The target is a DUF3467 domain-containing protein from Oceanospirillaceae.

Target sequence: MSDQQVKISAYVSPDLEYCYRDIANIFVGSDEVTFEFGNHHKSSPGNAVINNRIVMSLANAYDLQQRLQQALMEAQQALLREQQGG

Starting minibinder: SKEVEAELDEIERLIREGRGDDPEVRAAFEELANKYLGAVPFSPEGLKARGLPVPEGDFAVAFLRERLKVIRRFLEIAMKLRAAANQ

All structures and binding changes here are computational predictions, and none has been confirmed by measurement.

## Positions 72 and 78

In the binder's fourth helix, Arg72 rests against the target's Tyr62 and Gln65, and Ala78 against its Leu58. Does changing arginine 72 to aspartate and alanine 78 to tryptophan impair binding?

Yes, predicted binding falls far below that of the parent, the best design so far. The mutant has no reliable bound structure to inspect. Aspartate may be too short to cover Tyr62, or tryptophan too bulky beside Leu58.

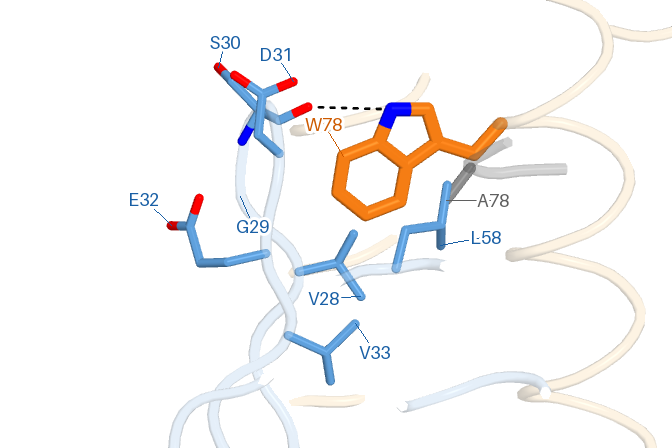
Alanine 78 to tryptophan near the target's Val28, Asp31 and Leu58, with the old side chain gray, the new one orange and target residues blue. Only one of the repeated predictions is pictured each time, with dashes for its possible hydrogen bonds; the text goes by what most predictions agree on, which may be fewer bonds.

## Positions 79 and 82

Further along that helix, Met79 touches the target's Leu58 and Tyr62, while Arg82 meets Leu58 and forms a salt bridge with the target's Asp31. Is binding preserved, improved or reduced by methionine 79 to phenylalanine with arginine 82 to lysine?

It is predicted to be reduced. Lys82 keeps the salt bridge, and Phe79 adds the target's Ala59 to its neighbors. The contacts offer no clear explanation for the decline, and the parent stays.

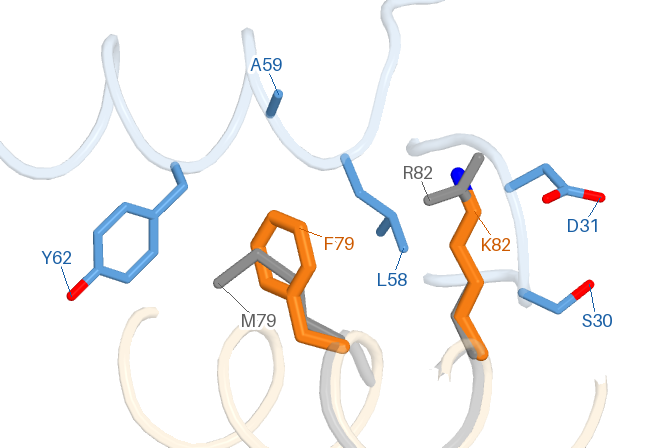
Methionine 79 to phenylalanine and arginine 82 to lysine, with the target's Asp31, Leu58, Ala59 and Tyr62.

## Positions 37 and 79

The binder's Leu37 sits in a loop, lying against the target's strand residue Ile26 and pairing with it backbone to backbone. What comes of leucine 37 to phenylalanine, together with methionine 79 to isoleucine at the Leu58 and Tyr62 contact?

Modelled binding is much weaker, and the mutant cannot be placed with confidence. A ring might disturb the backbone pairing, and isoleucine branches early where methionine is long and flexible. Either could be responsible.

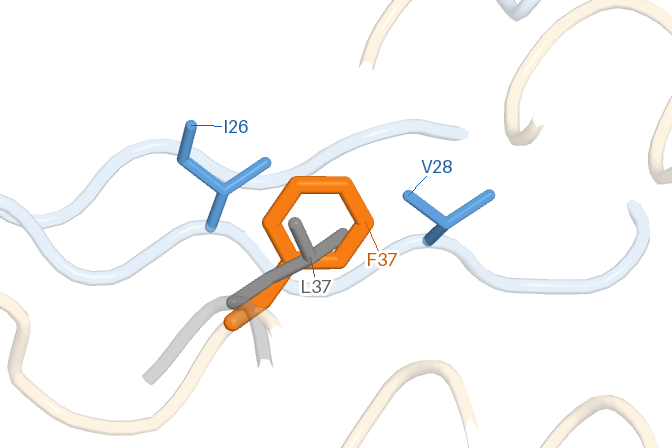
Leucine 37 to phenylalanine beside the target's Ile26 and Val28.

## Positions 26 and 72

Arg26, in the binder's second helix, only grazes the target's Ser30, while Arg72 lies over the target's Tyr62 and Gln65. Do arginine 26 to tyrosine and arginine 72 to phenylalanine weaken binding?

Yes, the predicted loss is large, and the bound arrangement is uncertain. Both replacements trade a flexible, charged side chain for a rigid ring. That may suit position 72 poorly, given the target glutamines around it, but its effect is not isolated.

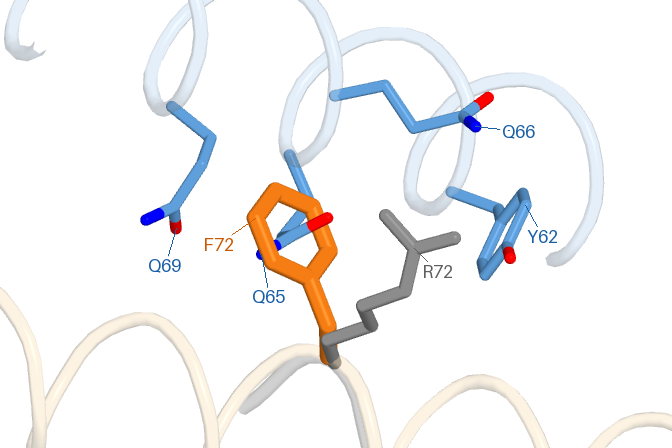
Arginine 72 to phenylalanine, overlaid on the parent's pose, with the target's Tyr62, Gln65, Gln66 and Gln69.

## Positions 65 and 82

The binder's Arg65 touches the target's Leu72 and hydrogen bonds to its Gln76, and Arg82 holds the salt bridge to Asp31. Does binding hold, rise or fall with arginine 65 to glutamine and arginine 82 to glutamine?

It is predicted to rise, and this mutant becomes the parent. The binder's Gln65 keeps the arginine's contacts, while Gln82 hydrogen bonds to Asp31 and still touches the target's Leu58. Elsewhere, the binder's Phe42 loses its backbone bond to the target's Asp22 and its contact with Ile23. Neutral amides appear sufficient at both sites, though the contacts do not explain the gain.

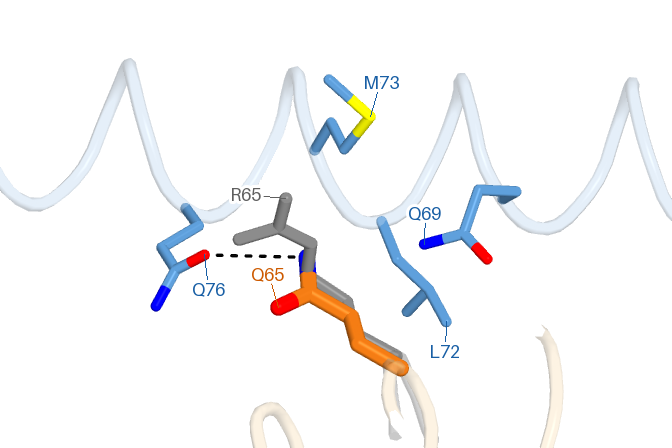
Arginine 65 to glutamine, with the target's Gln69, Leu72, Met73 and Gln76.

## Positions 30 and 61

Glu30, in the binder's second helix, skims the target's Val28, Gly29 and Ser30. Val61, in the fourth, touches the target's Gln76. How does the binder fare with glutamate 30 to glutamine and valine 61 to isoleucine?

Computed binding improves, and both replacements carry forward. Gln30 hydrogen bonds to the backbone of Val28, plausibly because an amide can donate a hydrogen bond where a carboxylate cannot. Ile61, one carbon larger than valine, reaches the target's Leu72 and Ala75 as well as Gln76. Either change could supply the gain.

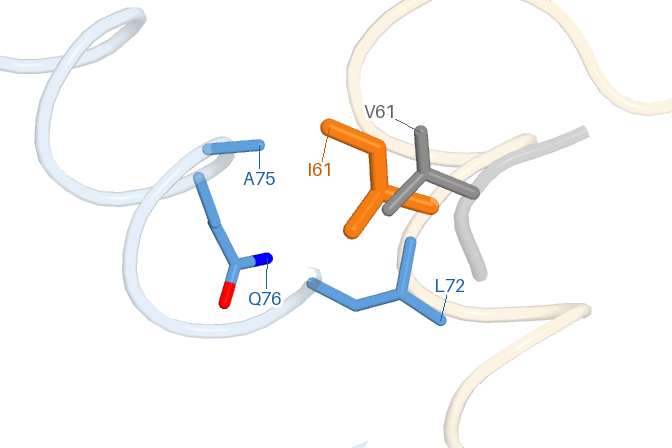
Valine 61 to isoleucine, with the target's Leu72, Ala75 and Gln76.

## Positions 37 and 76

Glu76, in the binder's fourth helix, leans on the target's Tyr62 and hydrogen bonds to it, while Leu37 pairs with the target's Ile26. Is binding impaired by leucine 37 to phenylalanine and glutamate 76 to phenylalanine?

Yes, severely, according to the prediction. Phe76 still touches Tyr62 but cannot make the hydrogen bond. Phe37 touches Ile26 and Val28 on the target but gives up the backbone pairing, and the binder's Ile71 also leaves Ile26. The added hydrophobic surface seems a poor exchange for those hydrogen bonds.

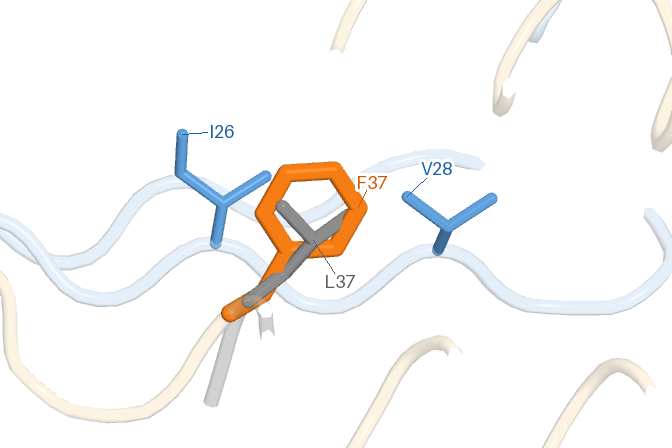
Leucine 37 to phenylalanine, with the target's Ile26 and Val28.

## Positions 65 and 75

In the current parent, the binder's Gln65 touches the target's Leu72, and Leu75 sits against the target's Ala61 and Tyr62. Is binding preserved, improved or reduced by glutamine 65 to arginine and leucine 75 to methionine?

It is reduced in the prediction, so the parent stays. Arg65 adds the target's Gln69 and Met73 and a hydrogen bond to Gln76, while Met75 extends to the target's Val28, Val33 and Gln65. However, the binder's Leu37 shifts from Ile26 to Val28, losing its backbone pairing, and the binder's Leu68 loses its backbone bond to the target's Gln65. The longer side chains may be nudging the binder out of position.

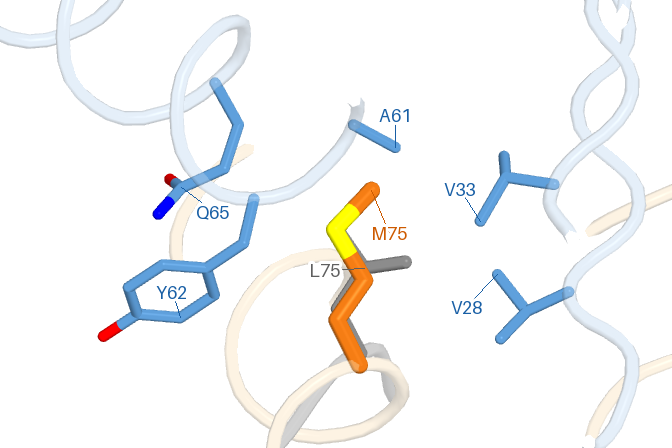
Leucine 75 to methionine among the target's Val28, Val33, Ala61, Tyr62 and Gln65.

## Positions 68 and 75

Besides that backbone bond, the binder's Leu68 meets the target's Leu68, Gln69 and Leu72. Two helical turns away, Leu75 covers the target's Ala61 and Tyr62. What happens with leucine 68 to lysine and leucine 75 to phenylalanine?

Predicted binding drops sharply, and no dependable complex emerges. Lysine would bring a charge against the target's leucines, and phenylalanine may crowd a space that leucine already fills.

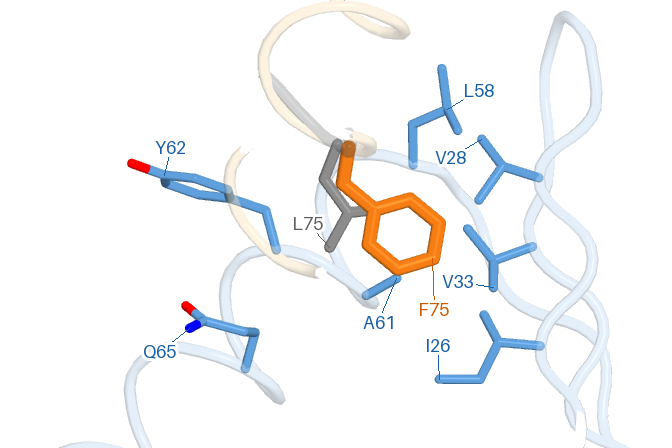
Leucine 75 to phenylalanine, overlaid on the parent's pose, with the target's Ile26, Val28, Val33, Ala61 and Tyr62.

## Positions 29 and 79

Phe29, in the binder's second helix, rests on the target's Val28, and Met79 on its Leu58 and Tyr62. Do phenylalanine 29 to tyrosine and methionine 79 to tyrosine harm binding?

Yes, it is expected to be much weaker, with no trustworthy placement on the target. Each replacement brings a hydroxyl to a largely hydrophobic contact, where it may lack a partner. Position 79 also takes on a rigid ring.

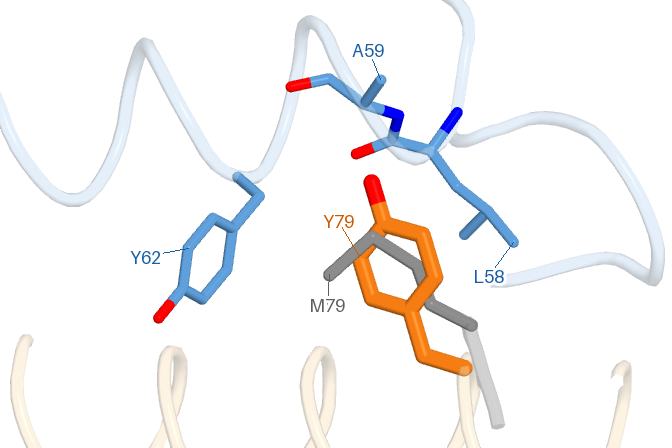
Methionine 79 to tyrosine, with the target's Leu58, Ala59 and Tyr62.

## Positions 30 and 69

The binder's Gln30 bonds to the backbone of the target's Val28, while Lys69, in the fourth helix, just brushes the target's Gln65 and Gln69. Does binding hold, rise or fall with glutamine 30 to leucine and lysine 69 to proline?

It is predicted to fall. Leu30 touches the target's Gly29 but cannot form the hydrogen bond, and Pro69 only skims Gln65. The binder's Arg72 gains a bond to Gln69, while its Leu68 slips off the target's Leu72. The missing bond at position 30 and proline's tendency to distort helices are both plausible causes.

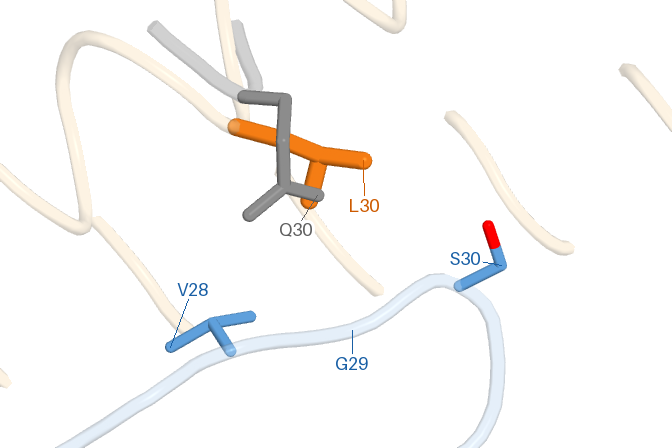
Glutamine 30 to leucine beside the target's Val28, Gly29 and Ser30.

## Positions 50 and 60

Arg50, in the binder's third helix, makes glancing contact with the target's Gly46. Ala60, in the fourth, has no consistent target partner. What is the outcome of arginine 50 to alanine and alanine 60 to methionine?

Modelled binding improves, making this mutant the parent. Ala50 only grazes the target's His40, and Met60 makes no lasting target contact, so the interface does not explain the gain. An effect on the binder's own fold is possible.

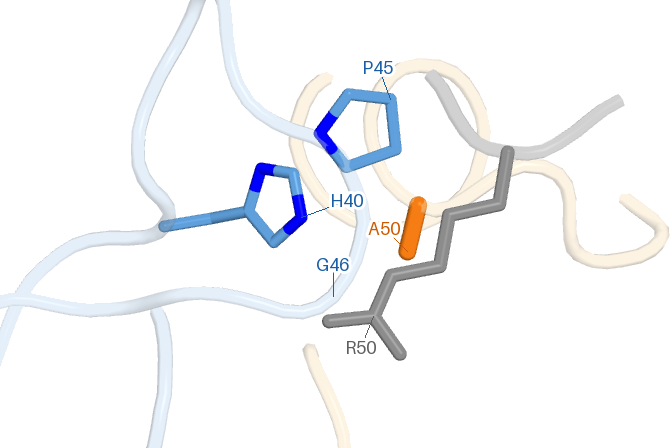
Arginine 50 to alanine, with the target's His40, Pro45 and Gly46.

## Positions 42 and 72

In this parent, the binder's loop residue Phe42 covers the target's Asp22, Ile23 and Ala24 and again pairs with the Asp22 backbone. Arg72 still lies on the target's Tyr62 and Gln65. Do phenylalanine 42 to serine and arginine 72 to serine impair binding?

Yes, it is predicted to weaken. Ser72 keeps Gln65 and hydrogen bonds to the target's Gln66, but leaves Tyr62. Ser42 retains only a faint touch on Asp22. Losing the ring's coverage of the strand, along with the backbone bond, is a likely cost.

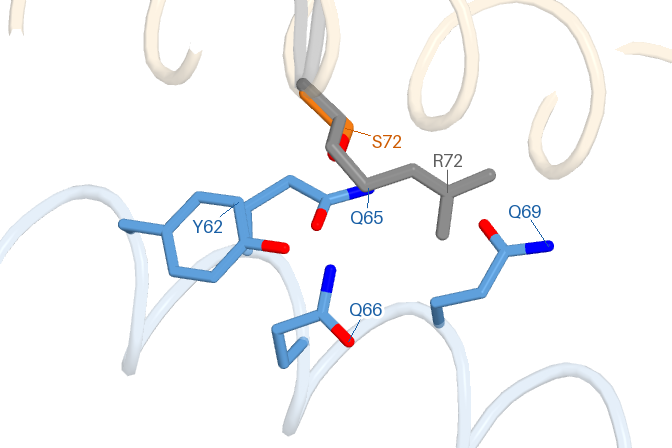
Arginine 72 to serine, with the target's Tyr62, Gln65, Gln66 and Gln69.

## Positions 63 and 72

Phe63, in the binder's fourth helix, makes no regular contact with the target, whereas Arg72 meets its Tyr62 and Gln65. Is binding preserved, improved or reduced by phenylalanine 63 to glutamate and arginine 72 to glutamine?

It is roughly preserved in the prediction, and the parent is kept. Glu63 also stays clear of the target, and Gln72 retains Gln65 but not Tyr62. Position 72 apparently needs neither the charge nor the tyrosine contact, which suggests that Ser42 accounts for much of the previous mutant's loss.

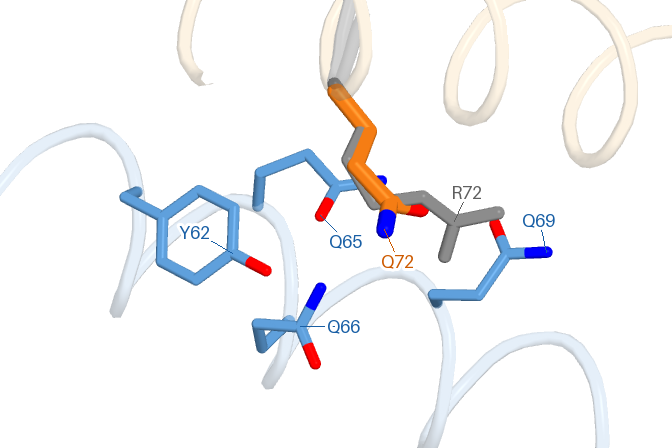
Arginine 72 to glutamine, with the target's Tyr62, Gln65, Gln66 and Gln69.

## Positions 37 and 49

Ala49, in the binder's third helix, touches the target's His40, and Leu37 pairs with its Ile26. How does the binder fare with leucine 37 to phenylalanine and alanine 49 to proline?

Computed binding is far weaker. Pro49 leaves His40, and Phe37 again touches Ile26 and Val28 without the backbone pairing. The binder's Ala39 and Phe42 also lose backbone bonds to the target's Asn25 and Asp22. New contacts appear, including a salt bridge from the binder's Arg26 to the target's Asp31, but they do not seem to offset a loop coming loose from the strand.

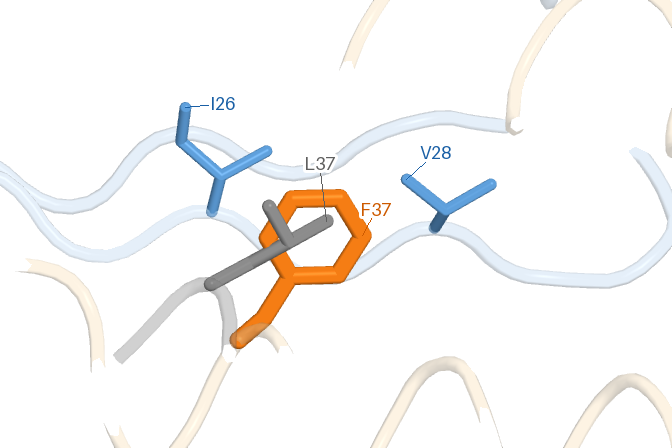
Leucine 37 to phenylalanine near the target's Ile26 and Val28.

## Another pairing at 37 and 76

The parent's Leu37 pairs with the target's Ile26, and its Glu76 hydrogen bonds to the target's Tyr62. Do leucine 37 to phenylalanine and glutamate 76 to glutamine weaken binding?

Yes, the prediction is weaker, though less so than with phenylalanine at both sites in an earlier parent. Gln76 preserves the Tyr62 contact and hydrogen bond. Phe37 once more gains Val28 and loses its backbone pairing, while the binder's Phe42 picks up Ile26 and loses its bond to Asp22. Position 37 is therefore the likelier cause.

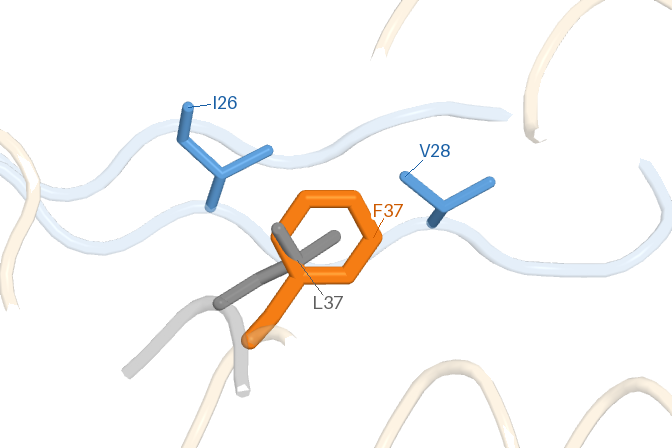
Leucine 37 to phenylalanine, shown with the target's Ile26 and Val28.

## Positions 46 and 64

Gly46, in the binder's third helix, lightly touches the target's Asp22 and His40. Leu64, in the fourth, grazes the target's Leu72. Does binding hold, rise or fall with glycine 46 to tyrosine and leucine 64 to phenylalanine?

It is predicted to fall, and the parent stays. Tyr46 settles against the target's Ile23 and His40, while Phe64 remains marginal to Leu72. These contacts do not account for the decline, though the added bulk could strain the binder itself.

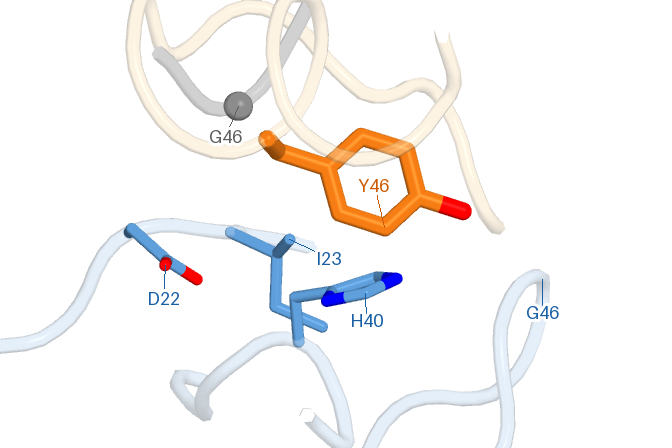
Glycine 46 to tyrosine, with the target's Asp22, Ile23, His40 and Gly46.

## What this target wants

The best design carries Gln30, Ala50, Met60, Ile61, Gln65 and Gln82. It is predicted to bind far better than the starting design, with a confidently modelled interface.

Final minibinder: SKEVEAELDEIERLIREGRGDDPEVRAAFQELANKYLGAVPFSPEGLKAAGLPVPEGDFMIAFLQERLKVIRRFLEIAMKLQAAANQ

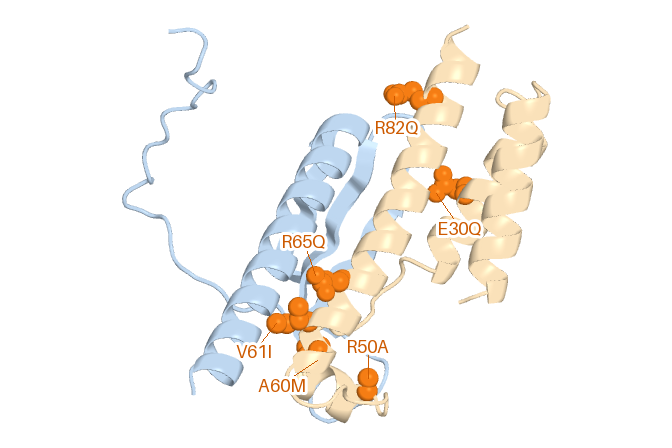
The final complex, with the target pale blue, the binder pale orange and side chains that differ from the start as orange spheres.

The predictions favor a binder that grips the target's helix and strand together, although the paired replacements leave individual contributions uncertain. Along the target helix from Leu58 to Gln76, they favor moderately sized aliphatic side chains from the binder: Ile61, Leu68, Leu75 and Met79, with a small Ala78.

Around these, they favor polar binder residues: glutamine at 65, at 30 to reach the target's Val28 backbone, and at 82 to meet its Asp31. Position 76 appears to need a hydrogen-bonding partner for the target's Tyr62, and position 72 accepts arginine or glutamine.

Along the target strand from Asp22 to Val28, the predictions favor keeping the binder's backbone bonds at Leu37, Ala39 and Phe42, with aromatic cover from Phe29 and Phe42. They argue against new rings, especially at 37 and 79, prolines in the helices, a charge at 68, and extra side-chain contacts that come at the expense of backbone pairing.